# Antibody Fv design against bacterial steroid delta-isomerase

An asparagine at the end of a helix is the most distinctive residue of this site on bacterial steroid delta-isomerase, and the starting antibody Fv surrounds it with heavy-chain loops. All structures and outcomes here are computed predictions, and none comes from an assay.

Target sequence: MDNTHKIATVHKYVEAFANSDIQLIREIYAEDAVVEDPVGSEPHVGIDAVVRFYEGAFATGARLALTGDVRCAGNAAAFPFKVIMEGIDISPIDVFEFNDAGKVVKMKAYWGG

Starting design: VH: EVQLQESGPSLVKPSQTLSLTCSVTGDVSRVNDLSWIRKFPGNKLEYMGYITNADRTGYHPSLKSRISITRDTSKNQHYLQLSSVTTEDTATYYCANGSLSYWGEGTLVTVSA VL: DIVLTQSPATLSVTPGDSVSLSCRASQSVDLALHWYQQKSHESPRLLIKYASTLESGIPSRFSGSGSGTDFTLSINSVETEDFGMYFCQQSLEVLPTFGGGTKLEIK

Co-folded model of the target and the binder:
Amino acid sequence: MDNTHKIATVHKYVEAFANSDIQLIREIYAEDAVVEDPVGSEPHVGIDAVVRFYEGAFATGARLALTGDVRCAGNAAAFPFKVIMEGIDISPIDVFEFNDAGKVVKMKAYWGG
Amino acid sequence: EVQLQESGPSLVKPSQTLSLTCSVTGDVSRVNDLSWIRKFPGNKLEYMGYITNADRTGYHPSLKSRISITRDTSKNQHYLQLSSVTTEDTATYYCANGSLSYWGEGTLVTVSA
Amino acid sequence: DIVLTQSPATLSVTPGDSVSLSCRASQSVDLALHWYQQKSHESPRLLIKYASTLESGIPSRFSGSGSGTDFTLSINSVETEDFGMYFCQQSLEVLPTFGGGTKLEIK
């Protein structure tokens, strides 16, 4: 898996929030994806649960702004960002783990703790 | 595959309300949030405001008392209304998606007696 | 609001020259800085997102660099279709702002 695809996937994720575009979420995630956001919370298991999670996030109007470079290693990419929304001051790091088809199979969001 | 097109009058008298329509065609599912931007004579760009797929709006502070952004999802149309216009509102008006990656062609509106 | 200051206001060059355009932010925008081209009678076109990432379909002679407050758009070997206005835009705030633009014109 080359780093160009991983970086493009992170940008697609940011774009999904900028446009409230749930189809991009379906393009990013594998059918069996697991999203843990934040780490330590009940995970969202499978694409249907993942989609419901992001539909809720999009309804808040939140947008994302990358604050540093996407860092790639192995089958993973980690990226720092800020949540752009009134009254919110959250600067997470998310980690995407990719399967061989180039889909995100696991996502962990580091914030809150 | 997404096209945005602004329409409305090209000439508006001072004190009237400027009303513009943004029509979305092609892959309309890719444009869920919409922004309005204007370019003044002299090439200054101003972000006017947005509407989300949850009908949340945000407006430039200098326009809040005069601006309304609405939408009609059954027609794939978004609307800009700017009341009490003056000659200082003469500009080319654009609609764009939330990430500002797709822009309409723009429409020049002149405010003149 | 975050003010973006672009310089120079006008840059006159001959096709084939290599140029750099500056955008300076009044406070850090981290990597949330984007570049647009606008030719006469056209709408803005996204060139560079997040300081350095080339938008799909944009020629590789365009590149971006910088972070925080100081950003540069570079064009290697300017072509005749490159003349026009260039704007920077920040997305760190709920409402974005634009720079005042740089006009790239033929000498």
């Amino acid at each position: 898996m080359d780093n160009t695809h991983k970086i493009a996937t992170v940008h697609k994720y940011v774009e999904a929030f900028a446009n409230s575009d749930i189809q991009l979420i379906r393009e990013i995630y594998a059918e069996d994806a697991v999203v843990e956001d934040p780490v330590g919370s009940e995970p969202h298991v499978g694409i249907d649960a993942v989609v419901r999670f992001y539909e809720g996030a999009f309804a808040t109007g939140a947008r994302l702004a990358l604050t540093g470079d996407v860092r790639c290693a192995g089958n993973a990419a980690a990226f720092p960002f800020k949540v752009i929304m009134e009254g919110i001051d959250i600067s997470p790091i998310d980690v995407f783990e990719f399967n061989d088809a180039g889909k995100v199979v696991k996502m962990k969001a580091y914030w809150g703790g | 595959e997404v096209q945005l097109q602004e329409s409305g009058p090209s000439l508006v008298k001072p004190s009237q309300t400027l009303s513009l329509t943004c029509s979305v065609t092609g892959d309309v599912s890719r444009v869920n949030d919409l922004s309005w931007i204007r370019k003044f004579p002299g090439n200054k760009l101003e972000y006017m405001g947005y509407i989300t797929n949850a009908d949340r709006t945000g407006y430039h502070p200098s326009l809040k008392s005069r601006i309304s952004i609405t939408r009609d999802t059954s027609k794939n149309q978004h609307y800009l209304q700017l009341s009490s216009v003056t000659t200082e509102d003469t500009a080319t008006y654009y609609c764009a998606n939330g990430s500002l990656s797709y822009w309409g062609e723009g429409t020049l509106v002149t405010v003149s007696a | 609001d975050i003010v973006l200051t672009q310089s120079p206001a006008t840059l006159s060059v001959t096709p084939g020259d290599s140029v750099s355009l500056s955008c300076r932010a009044s406070q850090s925008v981290d990597l949330a800085l984007h570049w647009y081209q606008q030719k006469s009678h056209e709408s803005p076109r996204l060139l560079i997102k997040y300081a350095s990432t080339l938008e799909s379909g944009i020629p590789s002679r365009f590149s971006g660099s910088g972070s925080g407050t100081d950003f540069t758009l570079s064009i290697n070997s300017v072509e005749t279709e490159d003349f026009g206005m260039y704007f920077c835009q920040q997305s760190l705030e709920v409402l974005p702002t634009f720079g005042g633009g740089t006009k790239l014109e033929i000498k």

Numbering is sequential along each chain and follows no antibody scheme. The asparagine is target Asn19, contacted by heavy-chain CDR-H1 and CDR-H3. CDR-H2 rests on target Ala59 and Thr60, while the light chain covers target Leu64 to Gly68 and the neighbouring surface. Each mutant carries one mutation and is compared with the parent, meaning the best design so far.

Mutant 1. Threonine goes in place of heavy-chain Val28, a CDR-H1 residue with no lasting contact to the target. Checked in silico, the mutation looks like a wash. Threonine makes no steady contact either, so its hydroxyl presumably has nothing to gain here. The parent is unchanged.

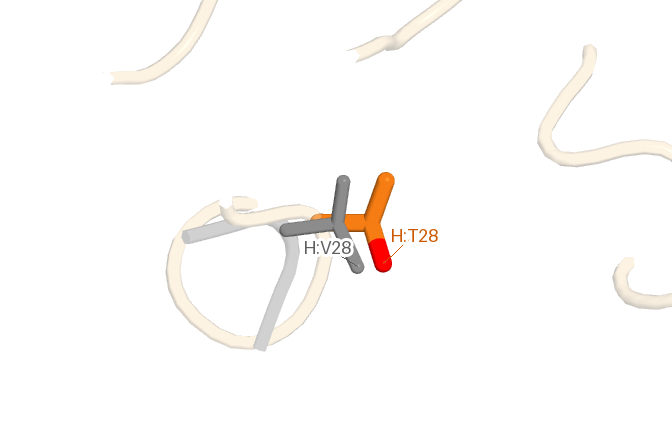
Threonine in place of heavy-chain Val28, with the old side chain gray and the new one orange; target residues, blue in these close-ups, are too distant to be drawn. These views use one predicted model apiece and draw its polar contacts as dashes; a bond that most other predictions lack is treated as absent in the text.

Mutant 2. Tyrosine goes in place of light-chain Leu31, which lies against target Thr67 and Gly68 from CDR-L1. If tested, this mutant is expected to come out behind the parent. The ring meets target Asp69 instead, and light-chain Tyr50 gives up its hold on target Leu64, Ala65 and Leu66 while picking up His11. The larger side chain seems to push the light chain out of position, and leucine stays.

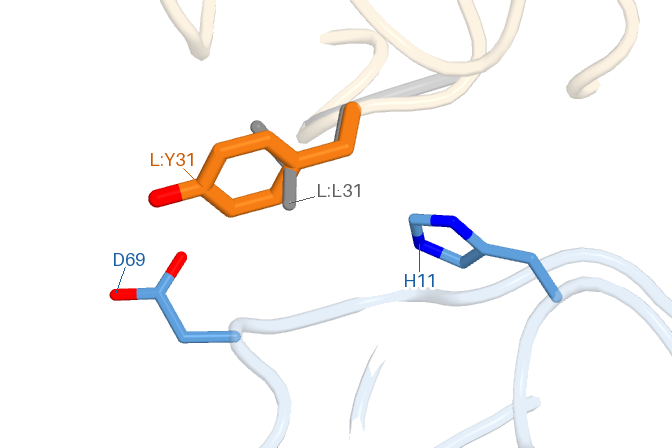
Tyrosine in place of light-chain Leu31, with the old binder overlaid on the new pose and target His11 and Asp69 drawn.

Mutant 3. Histidine goes in place of heavy-chain Ser99 in CDR-H3, where serine hydrogen-bonds to target Glu15 and Asn19, also using its backbone for the latter. Predicted engagement of the target wanes sharply. Histidine rests on target Glu15 and Ala18 without making those bonds. New contacts form elsewhere, including a salt bridge from light-chain Lys49 to target Glu15, but light-chain Tyr50 and Val94 lose some of theirs. The ring is probably too large for a spot that suits a small hydroxyl, and serine is kept.

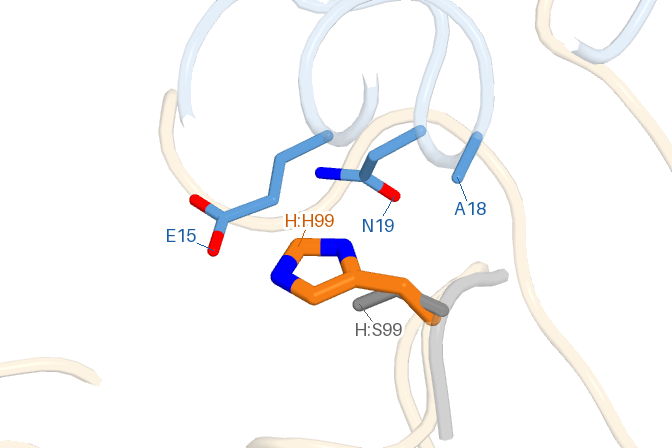
Histidine in place of heavy-chain Ser99, with target Glu15, Ala18 and Asn19.

Mutant 4. Alanine goes in place of light-chain Leu92, a CDR-L3 residue that leans on target Ile84. The model suggests this variant probably binds more strongly. The Ile84 contact goes, as does that between light-chain Tyr50 and target Ala65, but the backbone of Ala92 now hydrogen-bonds to target Lys82. Removing bulk may let the loop settle closer to the target strand. This mutant becomes the parent.

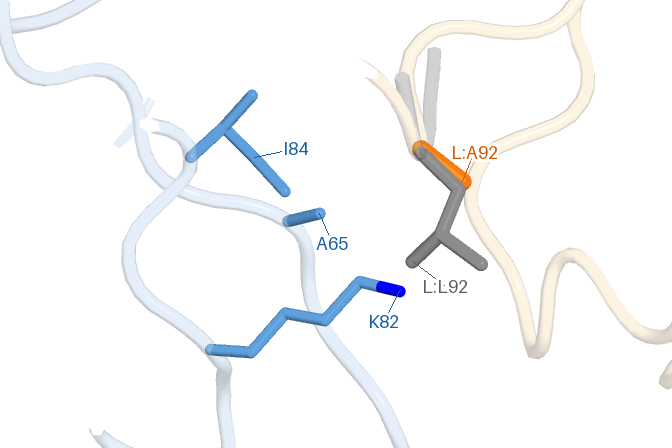
Alanine in place of light-chain Leu92, with target Ala65, Lys82 and Ile84.

Mutant 5. Glutamate goes in place of heavy-chain Asp33 in CDR-H1. In the current parent, the aspartate touches target Asn19, hydrogen-bonds to Ser20 and forms a salt bridge with Arg63. Checked in silico, this looks like a major downgrade. Glutamate keeps the salt bridge but leaves Asn19 and Ser20. Light-chain Val94 gains a backbone bond to target Arg63, while heavy-chain Arg56 stops packing against target Thr60. Since the charge is the same, the extra methylene is the likely problem, carrying the polar tip past its partners. The mutation is dropped.

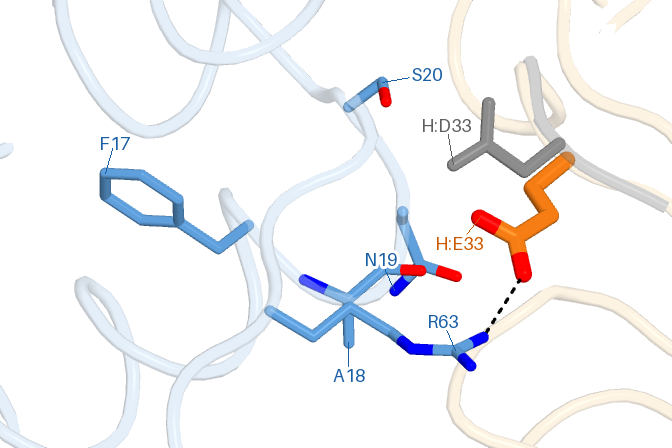
Glutamate in place of heavy-chain Asp33, with target Asn19, Ser20 and Arg63.

Mutant 6. Threonine goes in place of light-chain Asp30, which sits against target Thr67 in CDR-L1. In a test, the prediction is that it would trail the parent. Threonine keeps that contact and adds a hydrogen bond to the backbone of target Leu66, but light-chain Ala92 loses its bond to target Lys82. The new bond apparently does not make up for removing the carboxylate, so aspartate remains.

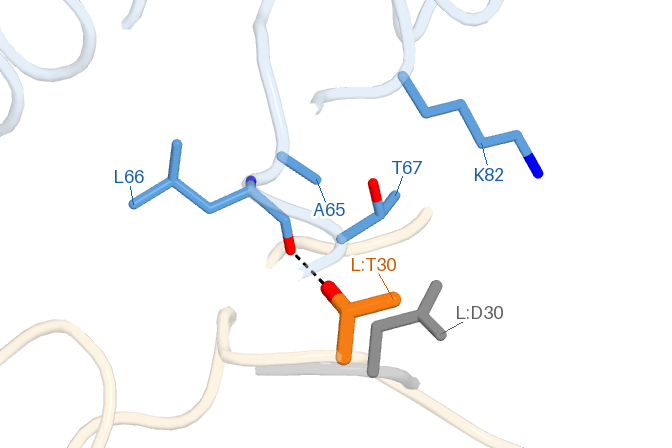
Threonine in place of light-chain Asp30, with target Leu66, Thr67 and Lys82.

Mutant 7. Tyrosine goes in place of heavy-chain Arg56, a CDR-H2 residue that lies along target Thr60 and hydrogen-bonds to its backbone. Modelled engagement of the target weakens. Tyrosine still touches Thr60 but makes no hydrogen bond. The mutation also trades a flexible, positive side chain for a stiff, neutral ring, and this mutant alone cannot show which difference matters. Arginine stays.

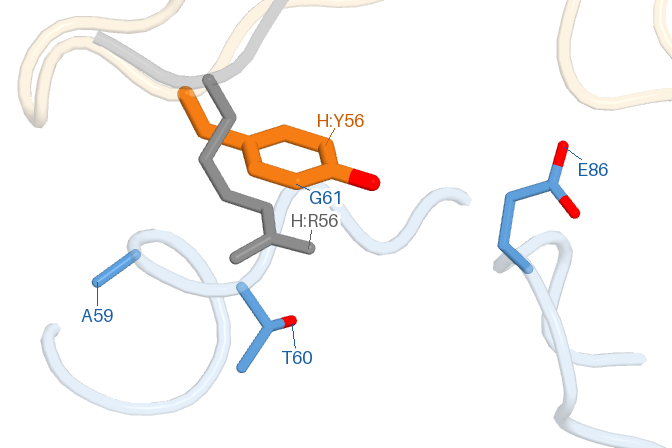
Tyrosine in place of heavy-chain Arg56, with target Ala59, Thr60, Gly61 and Glu86.

Mutant 8. Asparagine goes in place of light-chain Asp30, the residue resting on target Thr67. This variant is predicted to bind less strongly. The Thr67 contact survives, and the bond from light-chain Ala92 to target Lys82 again disappears. Asparagine is nearly the same shape as aspartate, so the failure of both neutral replacements points to the negative charge, perhaps through attraction to Lys82. The parent stands.

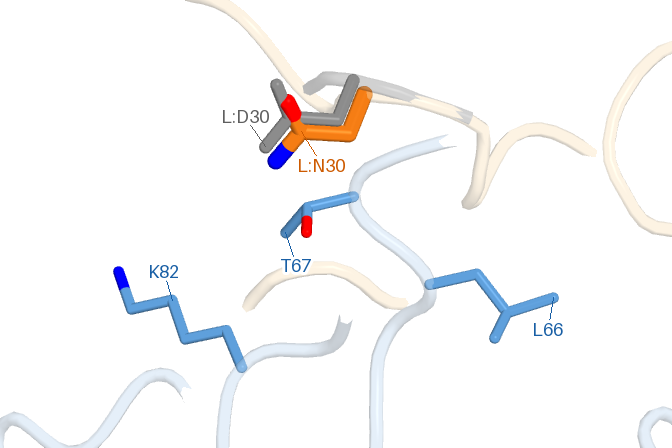
Asparagine in place of light-chain Asp30, with target Leu66, Thr67 and Lys82.

Mutant 9. Asparagine goes in place of heavy-chain Asp33, whose partners are target Asn19, Ser20 and, by salt bridge, Arg63. The in silico check makes this look like an upgrade. Asparagine keeps Asn19 and Ser20 and adds a hydrogen bond to the backbone of target Ala18. The salt bridge goes, as does the bond from light-chain Ala92 to target Lys82, but the backbones of light-chain Ser91, Glu93 and Val94 now bond to target Arg63. The amide likely helps because it keeps the reach of aspartate and can donate to a backbone carbonyl, while freeing Arg63 for CDR-L3. This is the new parent.

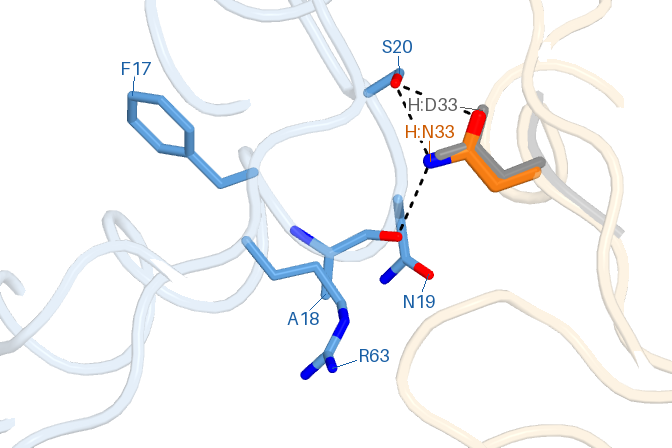
Asparagine in place of heavy-chain Asp33, with target Ala18, Asn19, Ser20 and Arg63.

Mutant 10. Arginine goes in place of heavy-chain Asn97, a CDR-H3 residue that by now only grazes target Asn19. If tested, it is expected to finish about level with the parent. Arginine forms salt bridges with target Glu15 and Asp21 and lies against Asn19, and heavy-chain Arg30 packs closer to target Asp21. The added contacts do not explain the flat result, though the cost of shedding water from charged groups may offset them. The mutation is not carried forward.

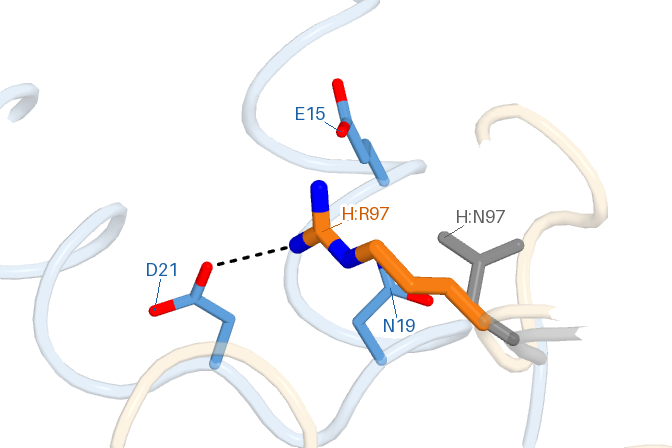
Arginine in place of heavy-chain Asn97, with target Glu15, Asn19 and Asp21.

Mutant 11. Phenylalanine goes in place of heavy-chain Ala54, which meets target Ala59 from CDR-H2. Computed engagement of the target persists essentially unchanged. The ring covers target Phe58 as well as Ala59, while light-chain Ser91 loses its backbone bond to target Arg63. There seems to be room for bulk here without any net reward, and alanine is retained.

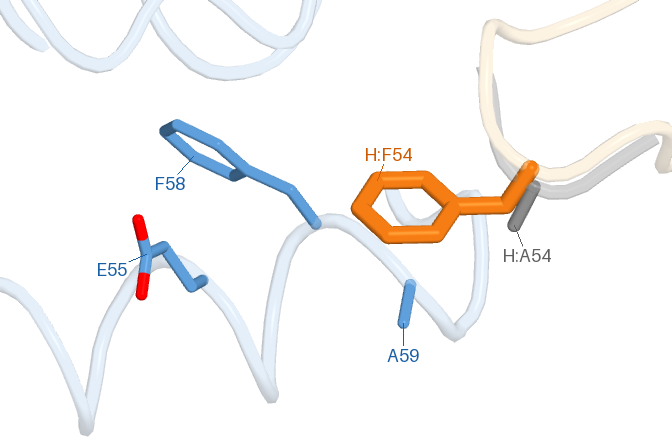
Phenylalanine in place of heavy-chain Ala54, with target Glu55, Phe58 and Ala59.

Mutant 12. Arginine goes in place of heavy-chain Gly98 in CDR-H3, whose backbone hydrogen-bonds to target Asn19. By prediction, this variant probably binds more strongly. The backbone bond remains, and the new side chain lies against target Arg63 and hydrogen-bonds to the backbone of Gly61. Heavy-chain Arg30 and Asn97 gain packing with target Leu24 and Asn19 respectively, while heavy-chain Asn32 loses its packing with target Ser20. Arginines can stack despite their like charges, and the added packing and hydrogen bond plausibly outweigh the repulsion. This mutant takes over as parent.

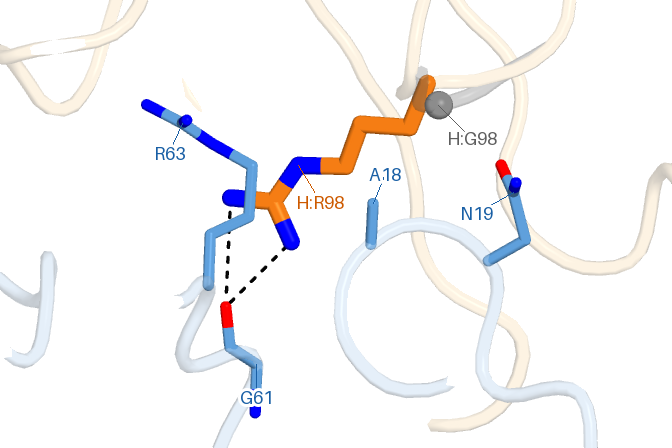
Arginine in place of heavy-chain Gly98, with target Asn19, Gly61 and Arg63.

Mutant 13. Alanine goes in place of heavy-chain Arg98, which contacts target Asn19, Gly61 and Arg63. Checked in silico, it looks like a steep downgrade. Only the backbone bond to Asn19 survives at this position. Heavy-chain Ser99 and Ser101 also let go of target Glu15, and heavy-chain Ala54 leaves target Ala59, although heavy-chain Asn32 packs against target Ser20 again. Like glycine, alanine cannot reach Gly61 or Arg63, which supports crediting the long side chain for the earlier gain. Arginine is kept.

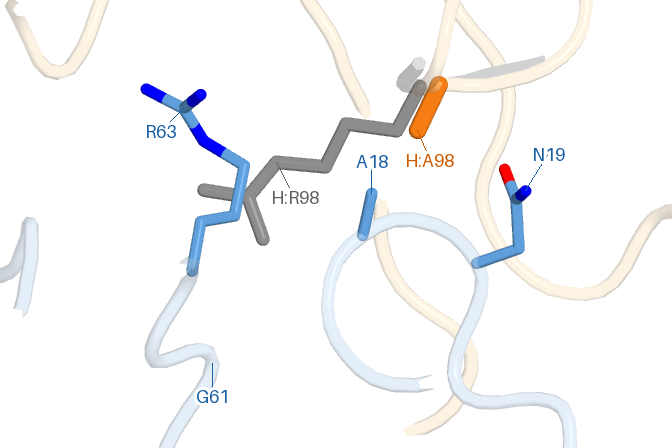
Alanine in place of heavy-chain Arg98, with target Asn19, Gly61 and Arg63.

Mutant 14. Lysine goes in place of heavy-chain Arg56, which in this parent rests on target Thr60 and hydrogen-bonds to the backbones of Ala59 and Thr60. A test is predicted to put it roughly level with the parent. Lysine keeps the packing but loses the hydrogen bonds. Tyrosine also lacked such bonding and fared worse, albeit on an earlier parent, so positive charge or flexibility probably matters more than the bonds do. The parent is unchanged.

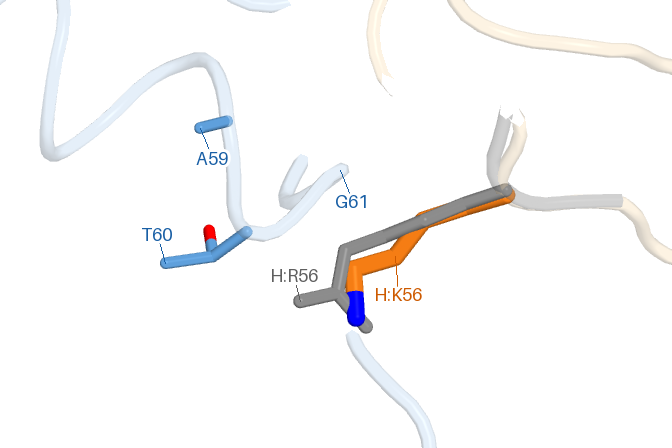
Lysine in place of heavy-chain Arg56, with target Ala59, Thr60 and Gly61.

Mutant 15. Leucine goes in place of heavy-chain Asn33, which touches target Asn19 and hydrogen-bonds to Ser20 and the Ala18 backbone. Predicted engagement of the target falls away sharply. Leucine merely rests on Ser20. Heavy-chain Asn32 loses its bond to the target Asn19 backbone, heavy-chain Ala54 leaves target Ala59, and heavy-chain Arg30 shifts its packing from target Leu24 to Asp21. Leucine is similar in size to asparagine but cannot hydrogen-bond through its side chain, which likely leaves the helix end without polar partners. Asparagine stays.

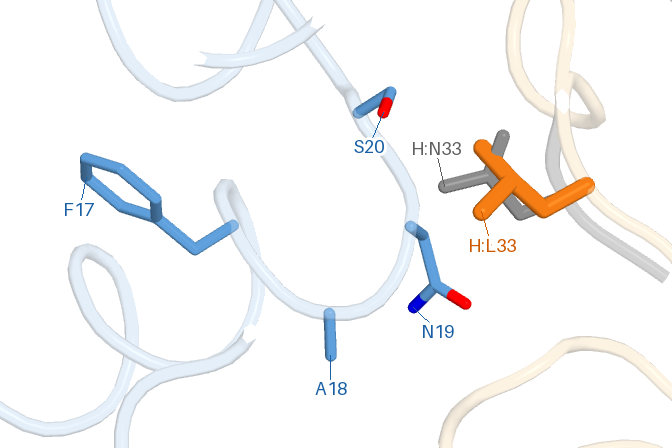
Leucine in place of heavy-chain Asn33, with target Ala18, Asn19 and Ser20.

## The best design

The best design overall is mutant 12, which carries alanine in place of light-chain Leu92, asparagine in place of heavy-chain Asp33 and arginine in place of heavy-chain Gly98. It is predicted to bind far better than the starting design, and its interface is modelled with confidence.

Final design: VH: EVQLQESGPSLVKPSQTLSLTCSVTGDVSRVNNLSWIRKFPGNKLEYMGYITNADRTGYHPSLKSRISITRDTSKNQHYLQLSSVTTEDTATYYCANRSLSYWGEGTLVTVSA VL: DIVLTQSPATLSVTPGDSVSLSCRASQSVDLALHWYQQKSHESPRLLIKYASTLESGIPSRFSGSGSGTDFTLSINSVETEDFGMYFCQQSAEVLPTFGGGTKLEIK

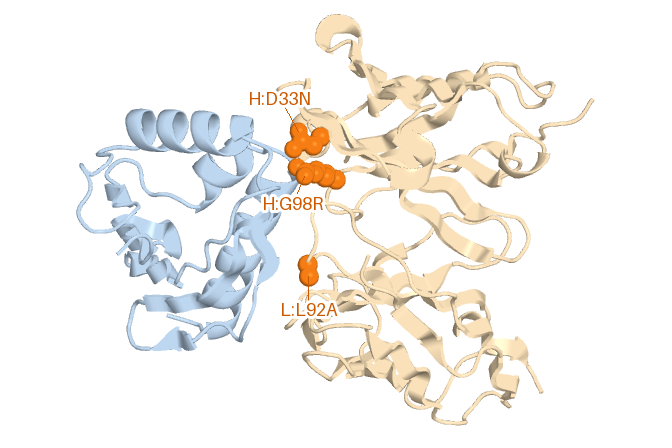
The whole final complex, with the target pale blue, the binder pale orange and side chains that differ from the start as orange spheres.

## What the target wants

The predictions favor short polar side chains around target Asn19. Heavy-chain position 33 does best with asparagine, which bonds to target Ala18 and Ser20, and heavy-chain position 99 with serine, which bonds to target Glu15 and Asn19. Heavy-chain position 98 favors arginine, reaching target Gly61 and Arg63, and heavy-chain position 56 takes arginine or lysine against target Thr60. Heavy-chain Arg30, paired with target Asp21 and Glu27, and light-chain Tyr50, spread over target Val14 and Leu64 to Leu66, also carry the modelled interface, though neither is mutated here.

On the light chain, the predictions favor aspartate at 30 and leucine at 31 beside target Thr67, and a small residue at 92, with the CDR-L3 backbone available to target Arg63.

The changes they disfavor most are a longer or nonpolar side chain at heavy-chain 33, histidine at heavy-chain 99 and alanine at heavy-chain 98. They also count against tyrosine at heavy-chain 56 or light-chain 31, and against removing the charge at light-chain 30. Extra salt bridges at heavy-chain 97 and extra bulk at heavy-chain 54 bring no predicted gain.